Interface mutations in a minibinder designed against Streptomyces Ap4A hydrolase

The starting design was an 85-residue minibinder that rested its third and fourth helices against strands and loops of diadenosine tetraphosphate (Ap4A) hydrolase from Streptomyces.

Target sequence: MSDVTPRVSALPPRWMPIGDDPELCSAGHWWDAIRAVETTGRRAIELLHEDGATVGPVILDPGGPEPRLYFLVPPGTAADWAEPGTVPLGQKCHVVVPPAGATEPPGLHWHVFPRGPRSLTQGGPLRKALGQARREQSGPAEAVDS

Starting binder: SEIEEKLKELGLEDNKELKELLSKIKNKEIAEKVLEQLKKMLESGYIFKDLDVIRTYVNYMIGKETSKEIKKEAAEVKENILKNR

Structure prediction before any mutation:
């Protein structure tokens, strides 16, 4: 086994689009997705890193009414997901998945590139991180009696 | 009207928002790729509730084409500037 491989040594996952175009990929089989507003999602990534948790693939979509991140999570995560300000995407949902070469702005791209099929962000830590990030970014809760 | 004919084949001819979105596509090859992706989604059991995912794909494809045009024009401007003496 070589120990001098580049930072990303694994072959791209089987679900990764081949070529230069994105694909509309079904969620629910290889992964589910959790969509969050970009600013909340970026803070959640920082919180995950601070806790030593794995941050799996993350897609950044700067389009639409507000930029957002898609966290790829284990299949089944979306079914039990309930966190304010986020959108679970599981069975019968689709995500636009950028091609492997789309790793920088502008446009839809991999904010965190896939490192292999087993490196998905885990739902529990992600839910905690997104919740904390959202509370921080909503500003101080109304002060009691203030 | 080629887009409208393809949408009819897919059973989507009555979706005004989808028609409006697709009307933004000037490049015929991009339109064909978008329609192919729509077909794949329908075959996988997708049910149209909103256009978010399709809009995202279309916006990417249009933006990719625009960025290539801008980079080409910028390179041509730089080349002309370097030739100036």
């Amino acid at each position: 086994m070589s120990d001098v491989t580049p930072r990303v040594s694994a072959l791209p996952p089987r679900w990764m689009p081949i070529g230069d175009d994105p694909e509309l990929c079904s969620a629910g089989h290889w992964w589910d997705a959790i969509r969050a507003v970009e600013t909340t999602g970026r803070r959640a990534i920082e919180l995950l890193h601070e806790d030593g948790a794995t941050v799996g693939p993350v897609i950044l979509d700067p389009g639409g009414p507000e930029p957002r991140l898609y966290f790829l999570v284990p299949p089944g995560t979306a079914a039990d997901w309930a966190e304010p300000g986020t959108v679970p995407l599981g069975q019968k949902c689709h995500v636009v998945v950028p091609p492997a070469g789309a790793t920088e702005p502008p446009g839809l791209h991999w904010h965190v590139f896939p490192r292999g099929p087993r490196s998905l962000t885990q739902g529990g830590p992600l839910r905690k991180a997104l919740g904390q990030a959202r509370r921080e970014q909503s500003g101080p809760a109304e002060a009691v009696d203030s | 009207s080629e887009i409208e004919e393809k949408l009819k084949e897919l059973g989507l001819e009555d979706n005004k928002e989808l028609k409006e979105l697709l009307s933004k596509i000037k490049n015929k090859e991009i339109a064909e790729k978008v329609l192919e992706q729509l077909k794949k989604m329908l075959e996988s059991g997708y049910i149209f509730k909103d256009l978010d995912v399709i809009r995202t794909y279309v916006n990417y494809m249009i933006g990719k084409e625009t960025s290539k045009e801008i980079k080409k024009e910028a390179a041509e401007v730089k080349e002309n500037i370097l030739k100036n003496r």

All structures and binding outcomes described here were computed, not measured. The binder's Gln37, Met41, Tyr46, Val53, Thr56, Tyr57, Tyr60 and Met61 covered a patch that included target Pro22, Leu24, His94, Val96 and Leu108. Around it, binder Lys33 and Lys64 paired with target Asp21, and binder Asp52 with target Arg35 and Arg68. Every mutation was made in the binder and compared with the baseline, the best design up to that point.

Ile54Val/Tyr60Ile changed a residue with no stable target contact and a tyrosine lying against target Pro22 and Leu108. The mutant was predicted to bind more avidly and became the baseline. Ile60 met target Val96 and Leu108, while Val54 made no lasting contact. A branched aliphatic side chain may suit this hydrophobic pair, although the mutations were not tested separately.

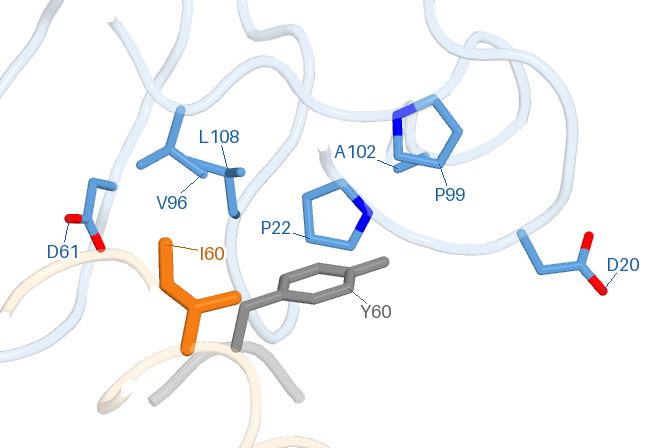
Tyr60Ile near target Pro22, Val96 and Leu108, with the old side chain gray, the new one orange and target residues blue. Throughout, dashed lines are the polar contacts of just the one model drawn; the text goes by what most predictions agree on, which may be fewer bonds.

Val53Ala/Ser67Arg replaced a valine touching target Leu24, His94 and Val95, and a serine without a steady partner. It produced tighter predicted binding, and both mutations were carried forward. Ala53 retained only His94, and binder Tyr57 lost its hydrogen bond to the target Pro22 backbone, but Arg67 reached target Pro106. That added contact may have outweighed the losses.

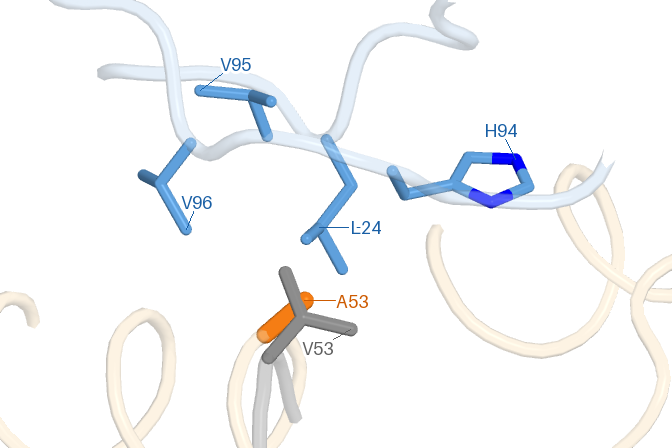
Val53Ala beside target Leu24, His94 and Val95.

Asp52Glu/Arg67Glu altered the partner of target Arg35 and Arg68, along with the arginine on target Pro106. Predicted binding was essentially unchanged. Glu52 kept both salt bridges and the binder's Tyr57 hydrogen bond returned, whereas Glu67 only grazed Pro106. Opposing effects may have cancelled.

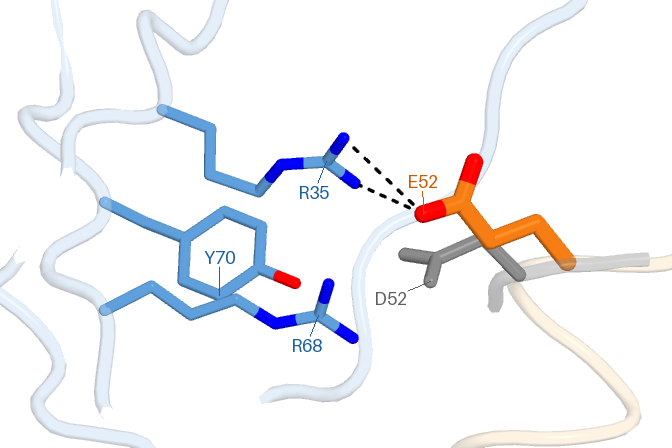
Asp52Glu with target Arg35, Arg68 and Tyr70.

Leu51Phe enlarged a loop residue that had no persistent target contact. It was predicted to be detrimental to binding. Phe51 found no partner either, so the contacts did not explain the loss.

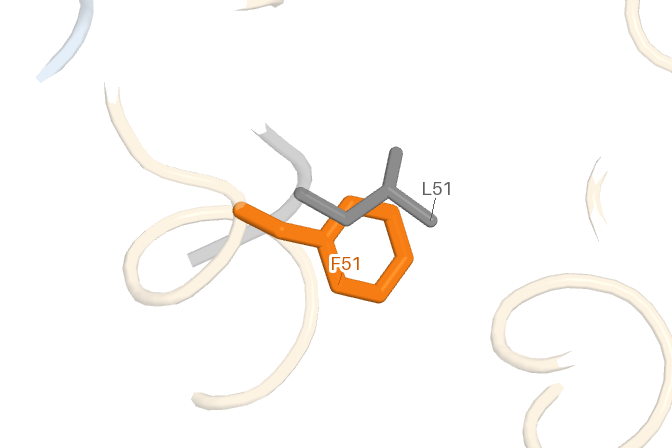
Leu51Phe, with no target residue near enough to be drawn.

Gln37Asn/Ile60Asn shortened a glutamine hydrogen-bonded to the target Leu24 backbone and replaced the isoleucine on target Val96 and Leu108. Predicted affinity held steady. Asn37 still touched Leu24 but lost the bond, while Asn60 lay against Leu108 and bonded to its backbone. One hydrogen bond may have compensated for the other.

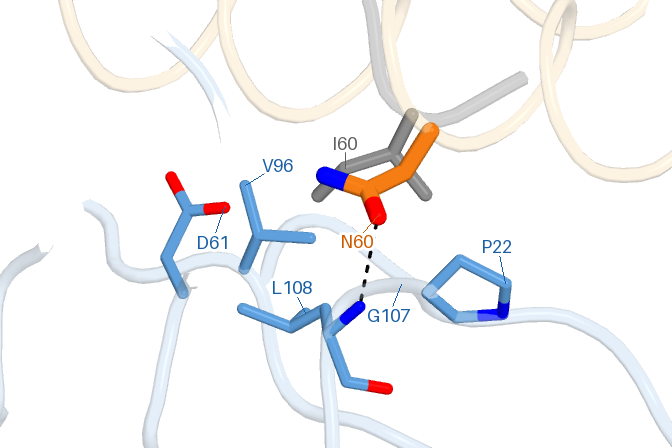
Ile60Asn near target Val96, Gly107 and Leu108.

Gln37Ala/Ile60Arg changed the same residues, which contacted target Leu24, Val96 and Leu108. This mutant was expected to bind less avidly than the baseline. Ala37 hardly reached Leu24, and binder Met41 lost it too. Arg60 turned toward target Asp61 and Gly63, forming a salt bridge and a backbone hydrogen bond that apparently could not repay the lost packing.

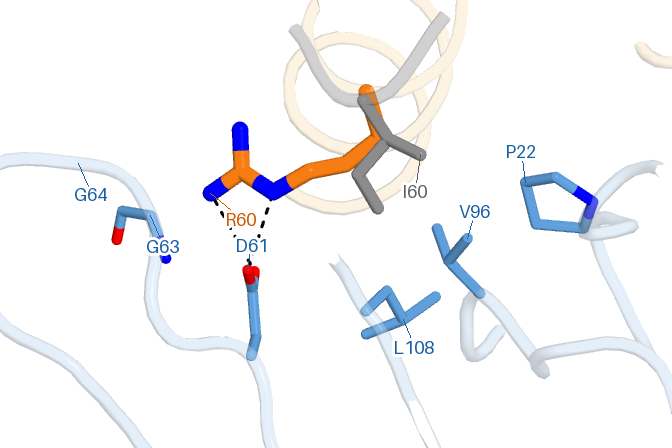
Ile60Arg with target Asp61, Gly63, Val96 and Leu108.

Met41Ile/Ile60Tyr replaced the methionine spanning target Leu24 and His94 and the isoleucine on target Val96 and Leu108. It gave looser predicted binding. Ile41 kept both partners, and binder Asp52 gained a hydrogen bond to target Tyr70, but Tyr60 exchanged Val96 for Pro22. This fitted a preference for isoleucine over tyrosine at 60, though Ile41 may have contributed.

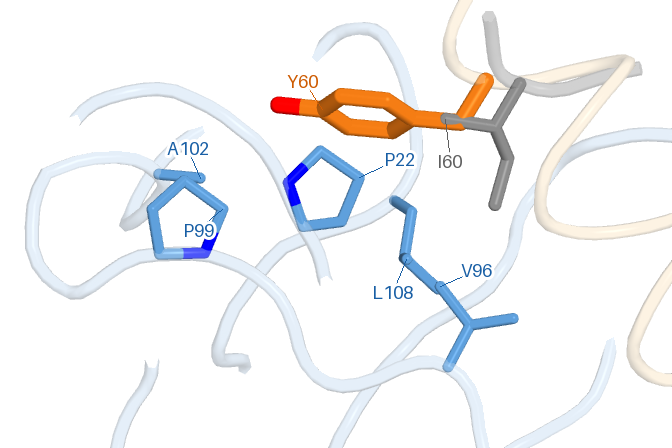
Ile60Tyr near target Pro22, Val96 and Leu108.

Lys33Glu/Arg67His substituted the residues that engaged target Asp21 and Pro106. Predicted binding was greatly weakened. Neither new side chain held a contact, the binder's Gln37 hydrogen bond disappeared, and its Tyr57 and Ile60 left target Pro22 and Val96, respectively. Losing two peripheral attachments probably shifted the whole binder.

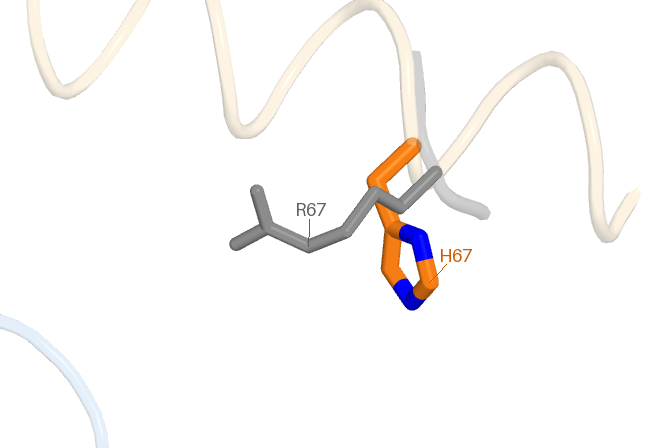
Arg67His, with the old binder laid onto the new pose and no target residue close enough to show.

Tyr46Leu/Lys64Arg changed the loop tyrosine on target His94 and the lysine that bound target Asp21 and the Asp20 backbone. The pair was neutral for predicted binding. Leu46 still met His94, and Arg64 preserved both polar interactions while adding packing against Asp21 and Pro22. Retaining nonpolar bulk at 46 and positive charge at 64 seemed sufficient.

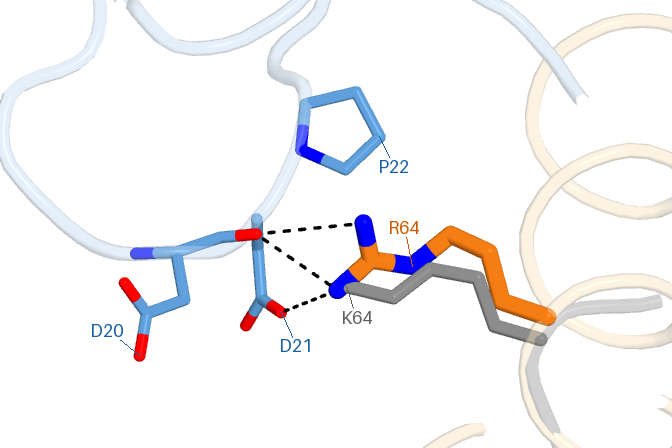
Lys64Arg beside target Asp20, Asp21 and Pro22.

Tyr46Asp put an acid in place of the ring against target His94. Predicted affinity fell. Asp46 left His94 and only brushed target Lys92, suggesting that a short, charged side chain could not supply the packing surface needed here.

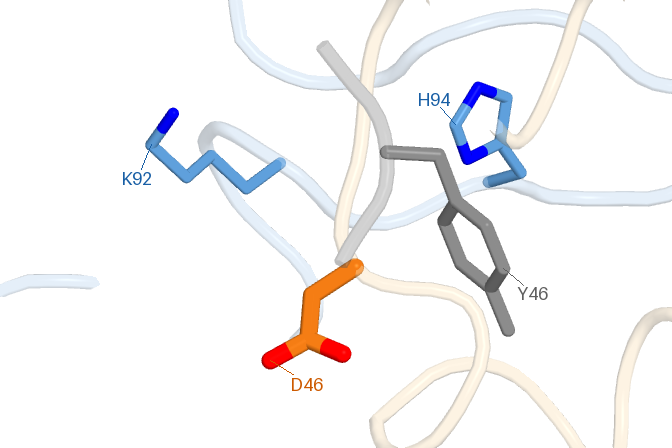
Tyr46Asp near target Lys92 and His94.

Lys33Glu alone reversed the charge of a residue salt-bridged to target Asp21. The mutant was expected to bind far less avidly. Glu33 sat close to the like-charged Asp21, and binder Tyr57, Ile60 and Met61 lost target Pro22, Val96 and Asp21, respectively. Repulsion probably displaced the interface, and this mutation could by itself account for the large loss with Lys33Glu/Arg67His.

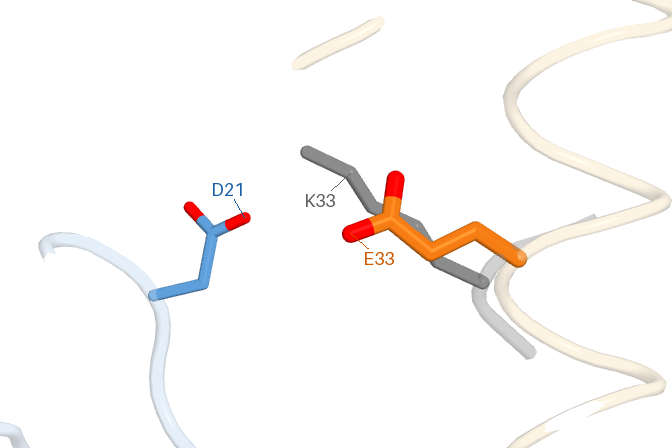
Lys33Glu beside target Asp21.

Gln37Trp/Met41Val altered two residues on target Leu24, the first also bonded to its backbone and the second also touching His94. It produced much looser predicted binding. Trp37 met Leu24 without the hydrogen bond, Val41 scarcely reached His94, and binder Lys33, Ile60 and Arg67 each lost a contact. A bulky ring beside a shortened neighbor may have unseated the helix.

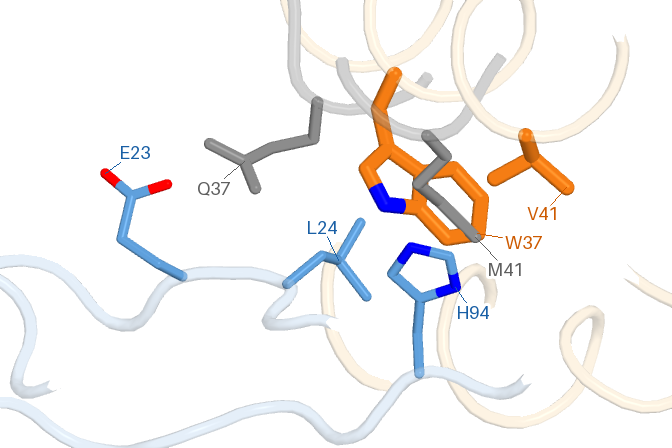
Gln37Trp/Met41Val with target Glu23, Leu24 and His94.

Tyr46Gln/Met61Tyr replaced residues resting on target His94 and on target Asp21 and Pro22. Modelled binding was sharply weakened. Gln46 kept His94, but Tyr61 made only glancing contact, binder Gln37 and Lys64 lost their hydrogen bonds, and binder Tyr57 left Pro22. A rigid ring fitting poorly in place of flexible methionine was a plausible cause, though not isolated.

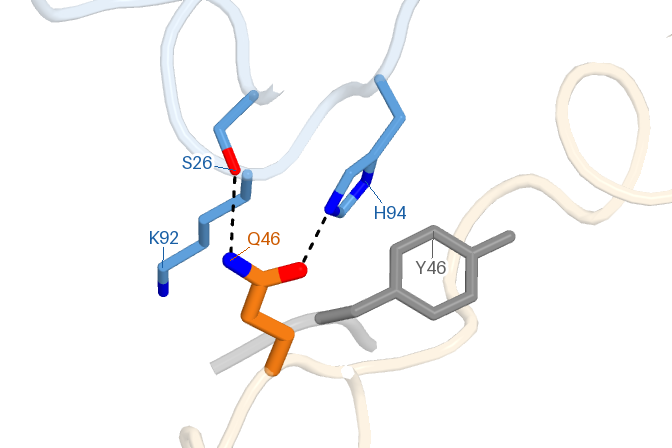
Tyr46Gln near target Ser26, Lys92 and His94.

Tyr46Phe/Ala53Val changed two residues that both touched target His94. The combination was predicted to be neutral. Phe46 kept that contact, so the hydroxyl appeared dispensable, and Val53 regained target Leu24 and Val95. Tolerance of valine suggested that Arg67 had supplied the earlier gain from Val53Ala/Ser67Arg.

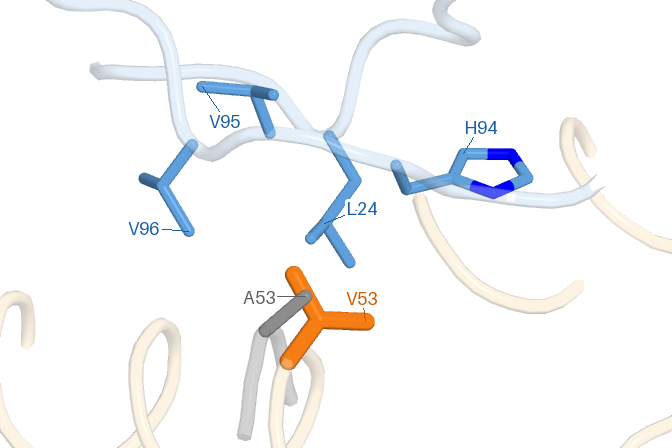
Ala53Val with target Leu24, His94 and Val95.

Lys40Val/Ser44Asn replaced a lysine at the fringe of target Glu23 and a serine hydrogen-bonded to target His94. Predicted affinity fell steeply. Neither new residue maintained a contact, and binder Arg67 lost target Pro106. Removal of the hydrogen bond, of a positive charge near Glu23, or of both may have been responsible.

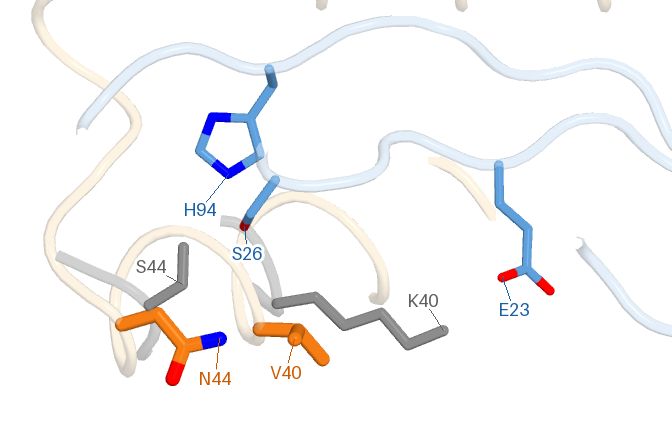
Lys40Val/Ser44Asn near target Glu23, Ser26 and His94.

Thr56Met lengthened a residue lying against target Val96. The mutant was expected to bind about as well as the baseline. Met56 added target Tyr70 and the binder's Tyr57 hydrogen bond returned, but binder Asp52 lost both salt bridges. These gains and losses apparently balanced.

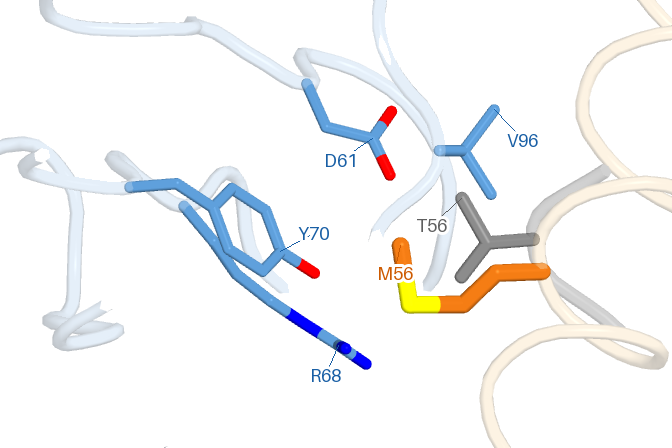
Thr56Met with target Arg68, Tyr70 and Val96.

Asp52Asn/Tyr57Trp neutralized the partner of target Arg35 and Arg68 and enlarged the ring over target Pro22, Leu24 and Val96. It gave far looser predicted binding. Asn52 made only marginal contacts, although binder Asp50 picked up Arg35. Trp57 kept its partners, but binder Lys33, Gln37 and Ala53 each lost an interaction. Since Thr56Met had tolerated broken salt bridges, displacement by the larger ring may have mattered as well as charge.

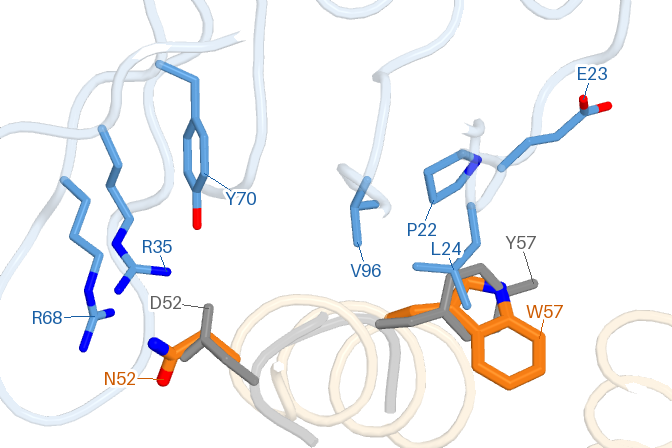
Asp52Asn/Tyr57Trp with target Pro22, Leu24, Arg35, Arg68 and Val96.

Ala53Leu/Tyr57Ala enlarged the residue on target His94 and removed the ring over target Pro22, Leu24 and Val96. Predicted binding was severely weakened. The binder could not be placed reliably, so new contacts could not be assigned. Loss of the central ring, crowding by leucine, or both could have been the cause.

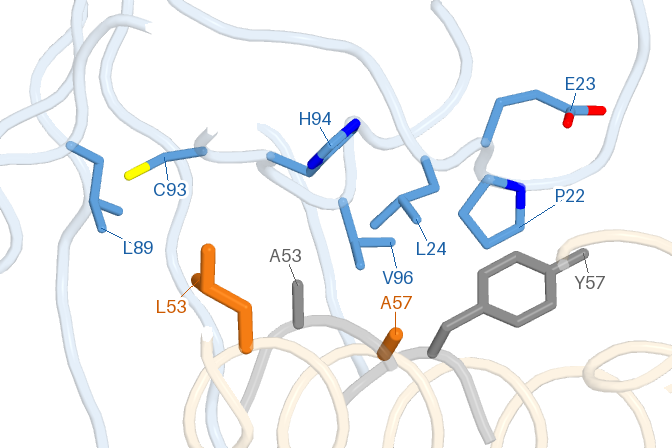
Ala53Leu/Tyr57Ala near target Pro22, Leu24, His94 and Val96.

Asp52Glu alone lengthened the acid paired with target Arg35 and Arg68. It was predicted to be beneficial, and the mutant became the baseline. Glu52 bridged only to Arg68, so the number of salt bridges did not explain the gain; its longer reach may have allowed a better fit. The result also implied that Arg67Glu had masked this benefit in the earlier double mutant.

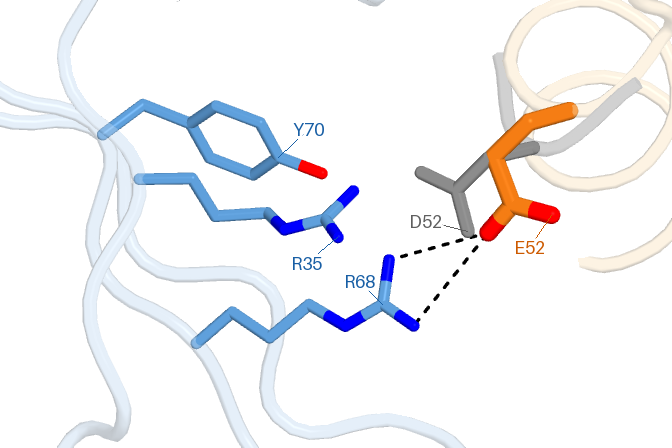
Asp52Glu beside target Arg35, Arg68 and Tyr70.

The best design overall carried Asp52Glu/Val53Ala/Ile54Val/Tyr60Ile/Ser67Arg. It had a confidently modelled interface and was predicted to bind far better than the starting design.

Final binder: SEIEEKLKELGLEDNKELKELLSKIKNKEIAEKVLEQLKKMLESGYIFKDLEAVRTYVNIMIGKETRKEIKKEAAEVKENILKNR

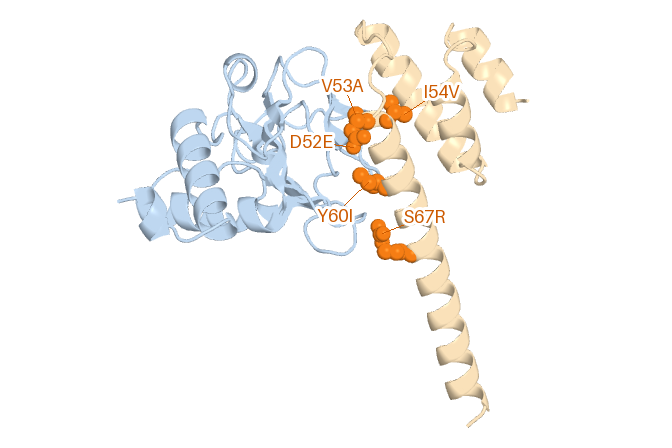
The final complex, with the target pale blue, the binder pale orange and side chains that differ from the start as orange spheres.

Overall, the predictions favored a well-fitted, largely nonpolar center. Binder Tyr57 covered target Pro22, Leu24 and Val96, flanked by Met41 and Met61, with isoleucine at 60 reaching target Val96 and Leu108. Asparagine at 60 was tolerated alongside Asn37. Target His94 was best served by tyrosine, phenylalanine or leucine at binder position 46 and alanine or valine at 53.

At the rim, the predictions favored Lys33 and lysine or arginine at 64 facing target Asp21, Glu52 facing target Arg68, and probably Arg67 on target Pro106. Binder Gln37, bonded to the target Leu24 backbone, and Lys40, finally salt-bridged to target Glu23, appeared worth keeping, as did Ser44. The clearest substitution to avoid was glutamate at 33, followed by aspartate at 46 and phenylalanine at 51. Larger rings at 37, 57 or 61, alanine at 57, and tyrosine or arginine at 60 were also disfavored, although that evidence came only from paired mutations.